Mutation walkthrough: a 65-residue minibinder against a Bacilli methyltransferase small domain-containing protein

The target is a methyltransferase small domain-containing protein from Bacilli.

Target sequence: MNENIFEDMAKRYDTPERIKLANIISKEVSTQLADSQEKTMIDYGSGTGLISVQLAHEVSELIMVDSSNEMLKIVDEKIKQSKLENTRTLLADFIQEVPEIKADIVMM

Starting binder sequence: RMFVILHGDMPVVVFRSDGTVKVNADHVEEIRRRAREAVRKMREEGPEKVFQEGDVRVINLPPEQ

Modelled complex:
């Protein structure tokens, strides 16, 4: 599948209004992450990652979980383009039991 | 610390940082249950909030026990 298709899908989900909202939310969450450089954060139900991709540098590790493979392909492209080295995605099917993941911070 | 971020009347983020936990479906559902209860309580008793910008509001939740 061509990366251009995922960029077009991202534009459909990442509307200007959603981006504006995500920036307000990210700013507020960031105020709670000041001492989190050694902590692991999980973003459960991450969608296209508009909020947590902005927060990745505030934590030691970011795990982005969603049940939609299409959403996580968009997120993987954002991780690649932003050169995030502390971030990974996880396709969660809780019928299949997610591997034991410990987190210091849970965002949903 | 635990809080819910609302956009209008819609909860859009629940944030929890009360120590290290094993994340699974049961824990996610418990967090959601507590968030729903907090929104219900806010509507019945009036808001207890720490931040508002436009339609975005933040509501504190009690710590996990």
């Amino acid at each position: 599948m061509n990366e251009n298709i995922f960029e077009d899908m991202a534009k459909r989900y990442d509307t200007p209004e959603r981006i504006k909202l995500a920036n307000i939310i990210s700013k507020e969450v960031s105020t709670q992450l000041a001492d989190s450089q050694e902590k692991t954060m999980i973003d459960y139900g991450s969608g296209t990652g508009l909020i947590s991709v902005q927060l990745a540098h505030e934590v030691s590790e970011l795990i982005m979980v969603d049940s939609s493979n299409e959403m996580l392909k968009i997120v993987d492209e954002k991780i690649k383009q932003s050169k995030l080295e502390n971030t990974r995605t996880l396709l969660a099917d809780f019928i299949q039991e997610v591997p034991e993941i410990k987190a210091d911070i849970v965002m949903m | 610390r635990m809080f819910v971020i609302l956009h209008g009347d819609m909860p859009v983020v629940v944030f929890r940082s009360d120590g290290t936990v094993k994340v699974n479906a049961d824990h996610v559902e418990e967090i959601r249950r507590r968030a729903r209860e907090a929104v219900r309580k806010m509507r019945e008793e009036g808001p207890e909030k720490v931040f508002q910008e436009g339609d975005v509001r933040v509501i504190n939740l009690p710590p996990e026990q």

Every structure, contact and binding effect described here is computed by models, and none of it has been measured in an experiment.

1. The first mutant carries V28->P and R36->L, both in the binder's first helix. In the starting design, V28 rests against target residues Y44 and M108, while R36 has no steady contact with the target. Predicted affinity is far lower, so the starting design remains the current lead. The model no longer places this binder with confidence, which leaves no new contacts to interpret. Proline is a poor fit at most helix positions, so V28->P is a plausible cause, but the two mutations are not separated.

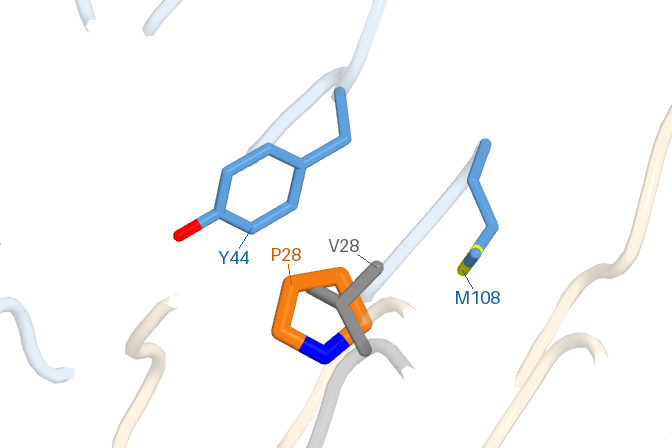
Close-up of V28->P, with the old side chain in gray, the new one in orange and target residues Y44 and M108 in blue. These views use one predicted model apiece and draw its polar contacts as dashes; the discussion ignores those that don't recur across predictions.

2. The next mutant combines R1->N, V14->N, T20->M and V28->W. In the lead, R1 on the first strand hydrogen-bonds to Q32 of the target and lies against it. V14 on the second strand pairs backbone to backbone with M108, T20 in the following loop hydrogen-bonds to D104, and V28 sits on Y44 and M108. The modelled interaction gets much weaker, and nothing is carried forward. W28 does cover Y44, V106 and M108, and N14 keeps its backbone bond. But N1 loses Q32, M20 trades its hydrogen bond for contact with K102 and D104, and the whole binder shifts, costing R16 its hydrogen bond to D104 and its side-chain cover over V106. The bulk of tryptophan may contribute to that shift, though any of the four could be involved.

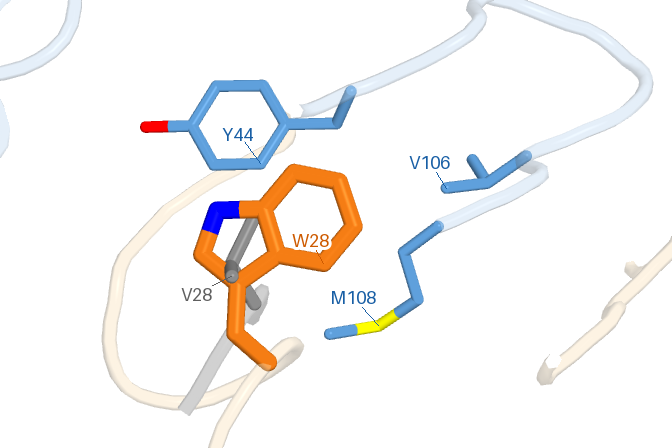
Close-up of V28->W, with target residues Y44, V106 and M108.

3. Here the mutations are R1->L, F15->N, N24->G and A25->F. R1 still holds Q32 in the lead. F15, on the second strand, lies against V29, Q32, L33 and I105 of the target. N24 touches nothing steadily, and A25, at the start of the helix, only grazes F94. Computed binding goes down sharply, and the lead stays as it was. Again the binder has no reliable predicted placement, so contacts cannot explain the loss. One possible factor is the polar asparagine at 15, which suits the greasy surroundings of V29, L33 and I105 poorly, but with four simultaneous changes its effect cannot be isolated.

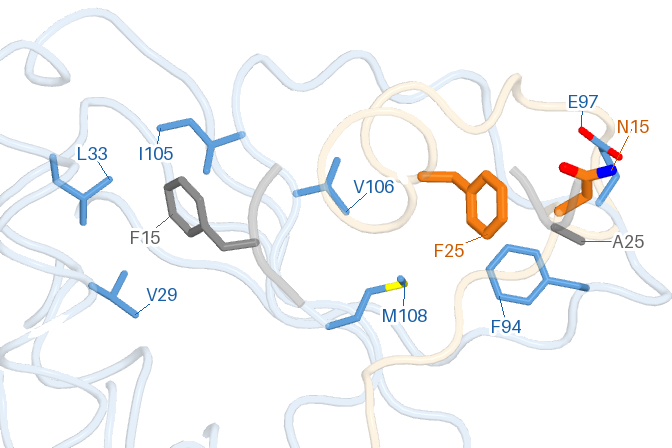
Close-up of F15->N and A25->F, the mutant laid onto the earlier design's pose, with target residues V29, L33, F94, E97, I105, V106 and M108.

4. This mutant pairs S17->F with N24->T, both in the loop between the second strand and the helix. In the lead, S17 makes only light contact with D104 and I105 of the target, and N24 makes no steady contact. The mutant ranks higher, so both mutations are carried forward and it becomes the current lead. F17 now lies over D104 and V106 and forms a backbone-backbone hydrogen bond with D104, while T24 lightly meets V98. The neighboring strands resettle: I5 gains E28 and V29, V12 gains I25, and V14 gives up its backbone bond with M108. A large aromatic ring can cover more of V106 than serine can, which probably helps, although T24 came along with it.

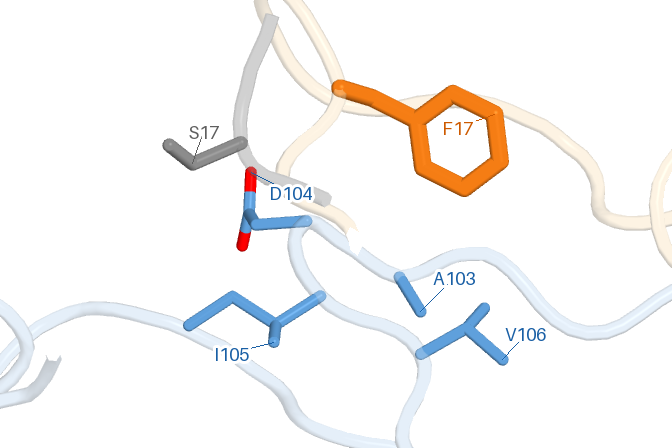
Close-up of S17->F, the old binder laid onto the new pose, with target residues A103, D104, I105 and V106.

5. Next come V14->T and L61->I. In the current lead, the side chain of V14 lies against V29 and M107 of the target, and L61, in the C-terminal loop, rests on E28. Together these mutations are expected to hurt binding badly, and the lead is kept. T14 pairs its backbone with M108 but loses both side-chain contacts, and I61 loses E28. V13 gives up its own backbone bond with M108, so the strand's pairing has changed. Threonine is close to valine in size but carries a polar hydroxyl, a likely disadvantage beside V29 and M107.

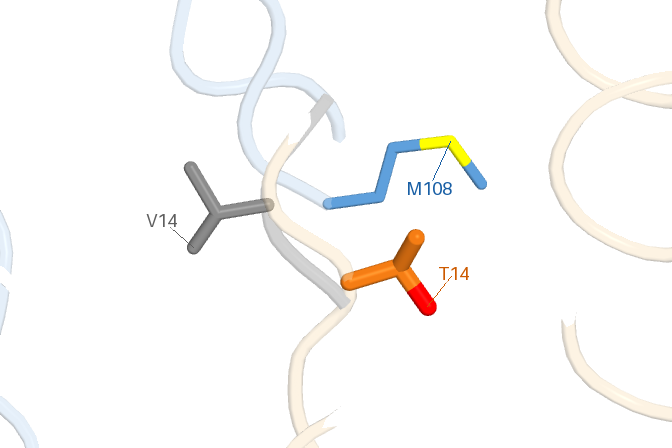
Close-up of V14->T, the old binder laid onto the new pose, with target residue M108.

6. Four mutations enter together: F3->Y, V13->I, F17->M and V21->A. In the lead, F3 on the first strand covers Q32, V13 both pairs with and lies against M108, F17 holds D104 and V106, and V21 pairs its backbone with A103. The modelled interaction becomes far weaker, and the lead does not change. Y3 adds a hydrogen bond to Q32, yet I13 moves to I25, I51 and M107, M17 moves to Q32, L33 and I105, and A21 loses its backbone bond. V14 replaces V13 as the partner of M108. Methionine is more flexible than phenylalanine and may anchor this loop less well, but the blame cannot be divided among the four.

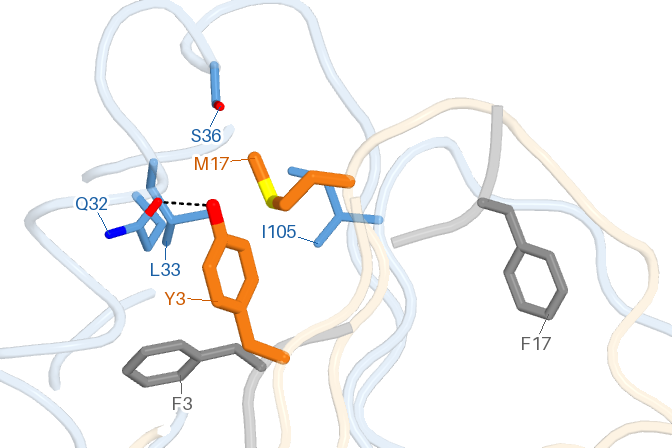
Close-up of F17->M and F3->Y, the old binder laid onto the new pose, with target residues Q32, L33, S36 and I105.

7. This mutant has I5->V on the first strand and R32->E on the helix. I5 fits against I25, E28 and V29 of the target, and R32 lies along M108. Predicted affinity is essentially unchanged, so neither mutation is adopted. V5 keeps I25 and E28 but lets go of V29, and E32 still rests on M108. Valine is slightly smaller than isoleucine but similarly hydrophobic, which probably explains why the trade is tolerated.

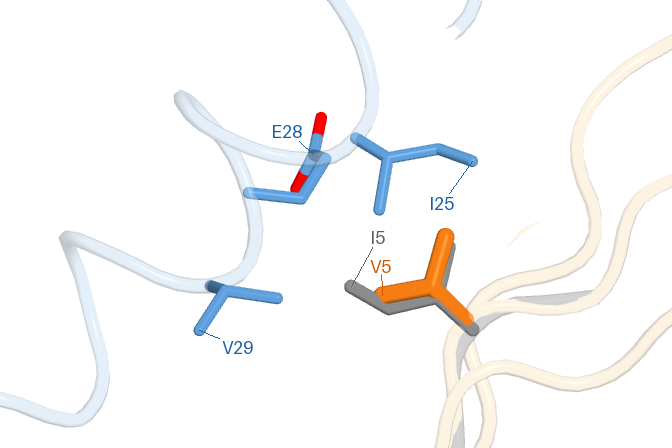
Close-up of I5->V, with target residues I25, E28 and V29.

8. The mutations are V23->R, just before the helix, and L61->R in the C-terminal loop. V23 tucks against I42 and V106 of the target and pairs its backbone with I101, while L61 rests on E28. Computed binding drops steeply, and the lead is retained. R61 forms a salt bridge with E28, and T24 picks up A103 and V106. R23, however, loses the backbone bond and skims V98, E100 and I101 instead of covering I42 and V106. A long, charged side chain is probably ill-suited to that hydrophobic spot, and the new salt bridge does not make up for the overall loss.

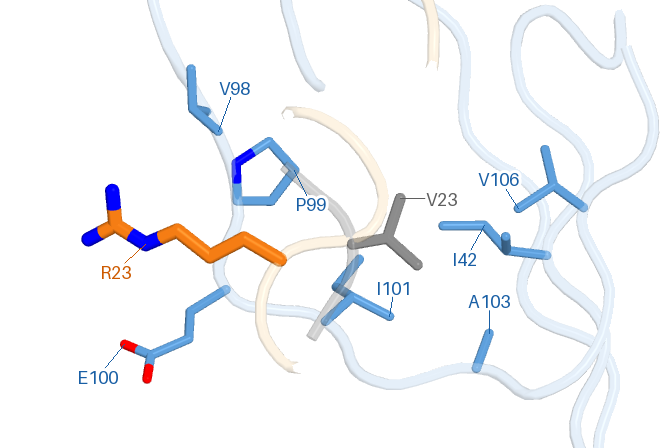
Close-up of V23->R, with target residues I42, V98, P99, E100, I101, A103 and V106.

9. Position 23 changes again, now as V23->A, together with F3->K. The lead is the same, with V23 against I42 and V106 and paired with I101, and F3 on Q32. This mutant ranks far lower and is set aside. K3 still covers Q32 and adds a hydrogen bond to it. A23 keeps the backbone bond with I101 but no longer reaches I42 or V106. Nearby, F17 loses V106 and T20 loses its hydrogen bond to D104. Alanine is probably too small to fill the space valine occupied, though F3->K may share in the loss.

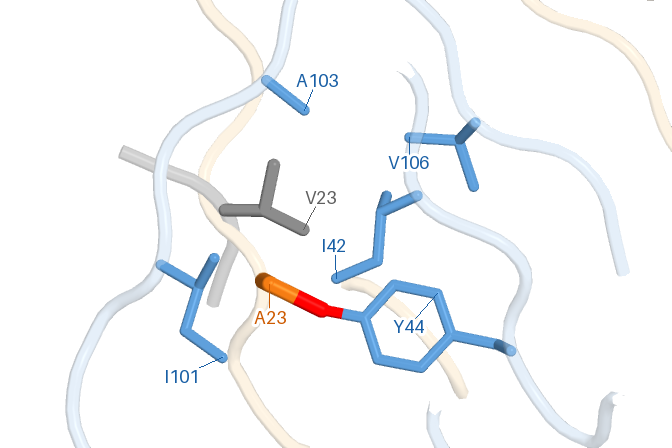
Close-up of V23->A, with target residues I42, Y44, I101, A103 and V106.

10. This mutant carries P11->A, F15->L, F17->A and G19->A. P11 lightly meets M108 of the target, F15 pairs its backbone with V106, F17 holds D104 and V106, and G19 grazes A103 and D104. The combination is expected to hurt binding, and the lead stands. L15 keeps its backbone bond, and so does A17 with D104, but A17 has lost the side-chain cover over D104 and V106. H7 gains I24 and I25, and M10 gains L21. The missing aromatic bulk at 17 is the likeliest cost, although it is not tested alone.

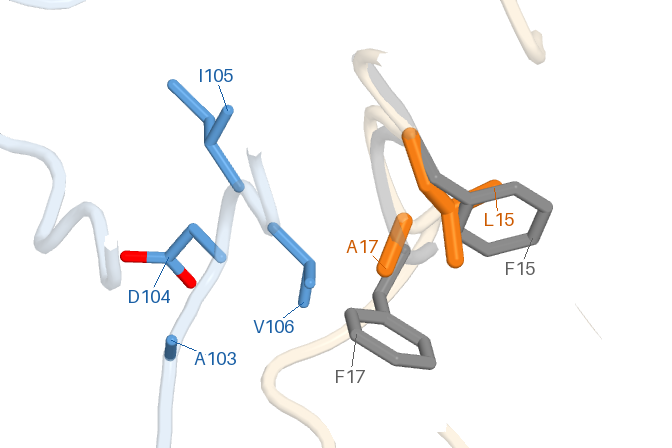
Close-up of F17->A and F15->L, with target residues A103, D104, I105 and V106.

11. The changes are I5->S, V14->K, I59->L and E64->R. In the lead, I5 fits against I25, E28 and V29, V14 against V29 and M107, and I59 on the fourth strand skims E28. E64 has no steady partner. The modelled interaction weakens greatly, and none of the four is kept. The binder's placement is too uncertain to read any contacts from it. Serine and lysine both put polarity where the lead has hydrophobic side chains facing the target, a reasonable but unproven explanation.

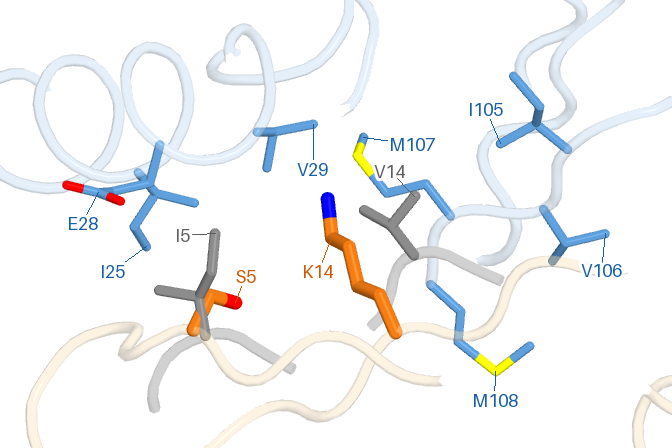
Close-up of V14->K and I5->S, the mutant laid onto the earlier design's pose, with target residues I25, E28, V29, I105, V106, M107 and M108.

12. Two mutations are made here, R1->S and V12->T. In the current lead, R1 no longer has a steady contact, and V12 on the second strand lies against I25 and M107 of the target. Predicted affinity is higher, so both mutations are carried forward in a new lead. T12 touches the same two residues as V12 did, and S1 touches nothing steadily. The contacts therefore do not explain the gain, nor do they show which mutation matters.

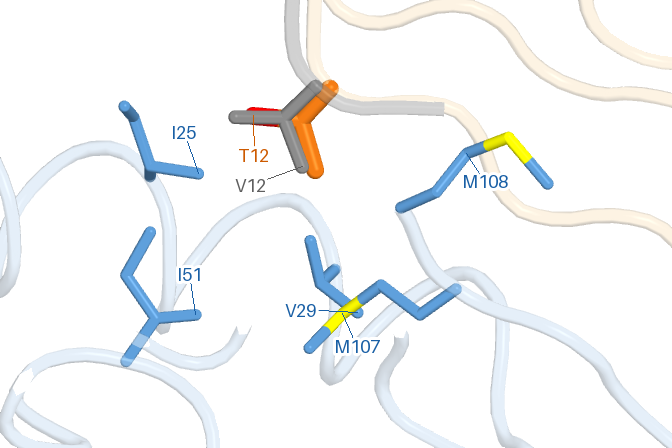
Close-up of V12->T, with target residues I25, V29, I51, M107 and M108.

13. V13->L, F15->L, K22->I and I31->M are combined. V13 pairs with M108 and lies against it, F15 pairs with V106, K22 in the loop covers E100 and forms a salt bridge with it, and I31 on the helix meets V106 and M108. Computed binding falls by a large margin, and the lead stays put. L13 now leans on M107 and L15 on V29 and M107, both without their former backbone bonds, which pass to V14 and R16. I22 loses the salt bridge, while M31 keeps both its contacts. I5 and T12 also lose ground on the target's helices. The altered strand pairing may matter most, but its trigger is unclear.

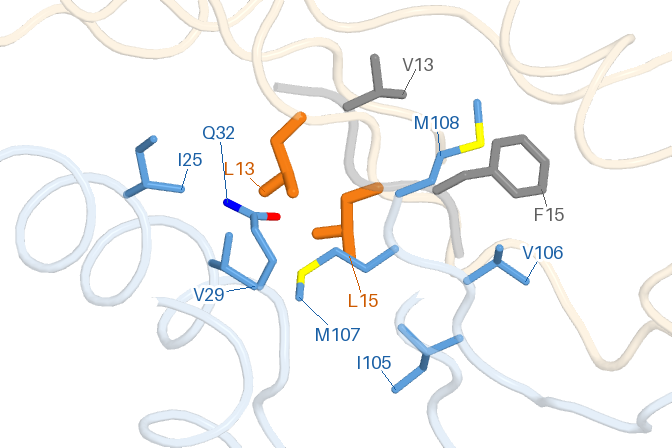
Close-up of F15->L and V13->L, the old binder laid onto the new pose, with target residues I25, V29, Q32, I105, V106, M107 and M108.

14. This set is H7->Y, V13->I, G19->E and K22->V. H7 on the first strand sits on L21 of the target, V13 pairs with and covers M108, G19 only brushes A103 and D104, and K22 has its salt bridge with E100. The mutant ranks level with the lead, which is left unchanged. Y7 reaches I24 as well as L21, and I13 keeps both of its interactions with M108. V22 loses the salt bridge but touches E100 and K102, and E64 gains a salt bridge with the target's K20. These gains may offset the lost charge pair.

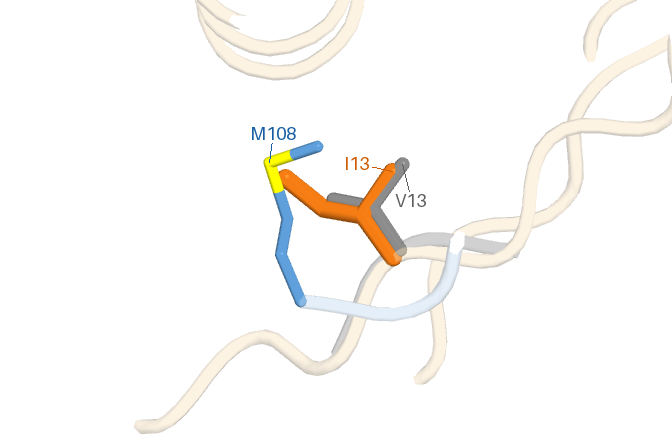
Close-up of V13->I, with target residue M108.

15. H7->V and G19->H are tried next. As before, H7 rests on L21 and G19 makes light contact with A103 and D104. No real change in binding is predicted, and the lead keeps its own residues. V7 meets L21 and I25, and H19 makes the same light contacts as glycine. A hydrophobic side chain at 7 plausibly suits L21 and I25 well enough to stand in for histidine.

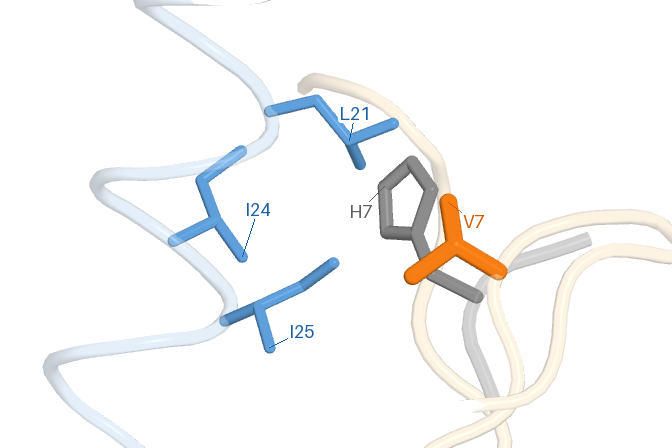
Close-up of H7->V, with target residues L21, I24 and I25.

16. The mutations are F3->N and F15->A. F3 covers Q32 of the target, and F15's only steady contact is its backbone pairing with V106. The modelled interaction holds about even, so neither is adopted. N3 still covers Q32 and adds a hydrogen bond to it, while A15 keeps the pairing with V106. Since F15's steady contact comes from its backbone, trimming the side chain to alanine probably costs little in this pose.

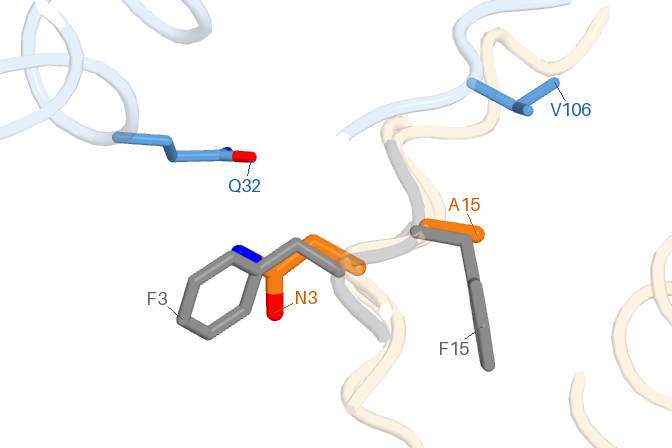
Close-up of F15->A and F3->N, with target residues Q32 and V106.

17. V13->I returns, this time with K22->L. V13 pairs with and covers M108, and K22 covers E100 with a salt bridge. Computed binding stays about where it was, and the lead is not replaced. I13 repeats both interactions with M108. L22 gives up the salt bridge and instead touches E100, I101 and K102. The wider hydrophobic contact may compensate for the lost charge pair.

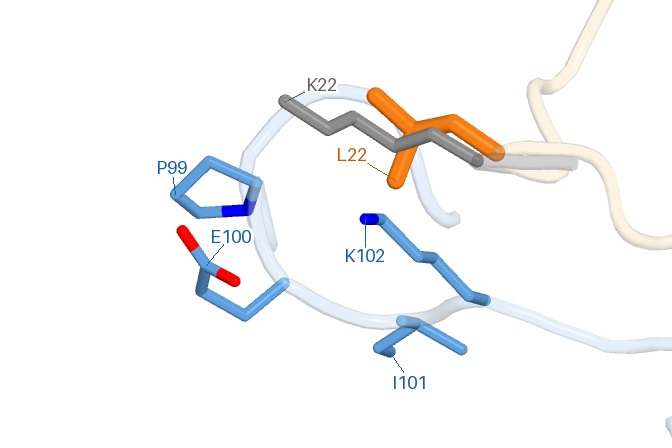
Close-up of K22->L, with target residues P99, E100, I101 and K102.

18. This mutant brings together V13->I, A25->R, V28->L and P47->A. V13 has its usual partner, M108. A25 lies against V98 of the target, V28 meets Y44, F94 and M108, and P47 is clear of the interface. The mutant ranks higher, and all four mutations pass into the new lead. R25 keeps V98 and its side chain adds hydrogen bonds to the backbones of F94 and Q96. L28 holds Y44 and M108 but releases F94, and I13 preserves its contacts. Arginine's long, polar side chain can reach groups that alanine cannot, a likely source of the gain, though the four are not tested separately.

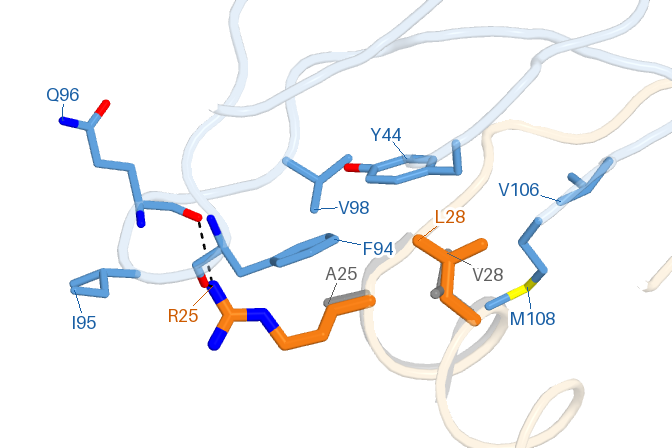
Close-up of V28->L and A25->R, with target residues Y44, F94, I95, Q96, V98, V106 and M108.

19. The mutations here are P11->E and V14->Y. P11 lightly touches M108 of the target, and V14 lies against V29 and M107. The pair is expected to weaken binding, so the lead survives. Y14 covers V29, Q32 and I105, and its side chain hydrogen-bonds to the backbone of Q32, but it loses M107. I5 loses V29, and E11 makes the same light contact as proline. Tyrosine's bulk may disturb the fit around V29 and M107 despite the added bond.

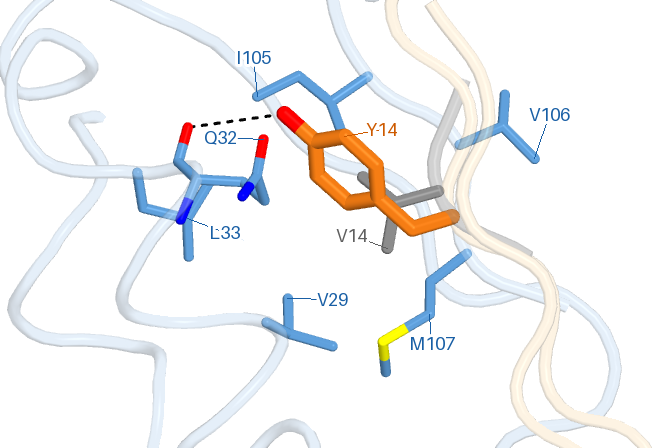
Close-up of V14->Y, with target residues V29, Q32, L33, I105, V106 and M107.

The overall best is the mutant from paragraph 18, which is predicted to bind far better than the starting design and carries R1->S, V12->T, V13->I, S17->F, N24->T, A25->R, V28->L and P47->A.

Final binder sequence: SMFVILHGDMPTIVFRFDGTVKVTRDHLEEIRRRAREAVRKMREEGAEKVFQEGDVRVINLPPEQ

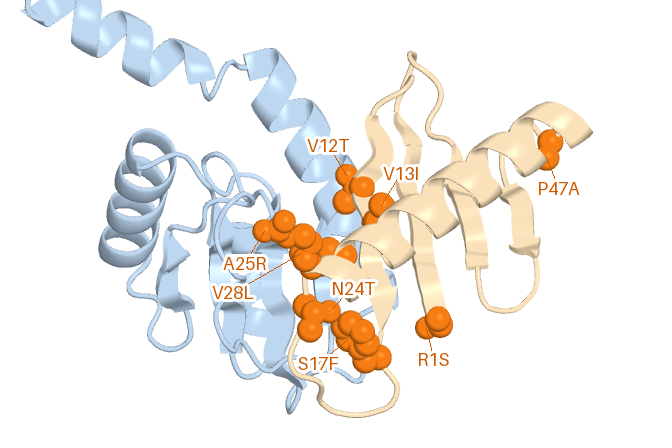
The whole final complex, with the target in pale blue, the binder in pale orange and the side chains that differ from the start shown as orange spheres.

What does this target want from a binder? The predictions favor a second strand that pairs with the target's edge strand, around V106 and M108, and side chains that fill the hydrophobic surface beside it. Position 14 looks like the most demanding: valine fits against V29 and M107, and every mutant that replaces it, with asparagine, threonine, lysine or tyrosine, ranks lower, always alongside other mutations. Position 23 also favors valine, since arginine and alanine both come with large predicted losses. At 17, phenylalanine arrives with a gain, and the mutants that swap it for methionine or alanine fare worse. At 5, isoleucine and valine look interchangeable, while serine appears in a mutant that fares far worse.

Position 13 accepts valine or isoleucine, provided the pairing with M108 survives. Position 28 suits a mid-sized aliphatic side chain against Y44 and M108; the mutants with proline or tryptophan there do poorly. Arginine at 25 is a promising way to reach the backbones of F94 and Q96, and threonine at 12 is compatible with I25 and M107, though both arrived in company.

Other positions are more forgiving. Position 7 tolerates histidine, tyrosine or valine, and position 22 can apparently exchange its salt bridge with E100 for hydrophobic contact. Above all, the predictions advise against polar or charged side chains at 14 and 23, against losing the aromatic ring at 17, and against changes that shift the second strand's pairing. A new hydrogen bond or salt bridge elsewhere does not reliably repay those losses.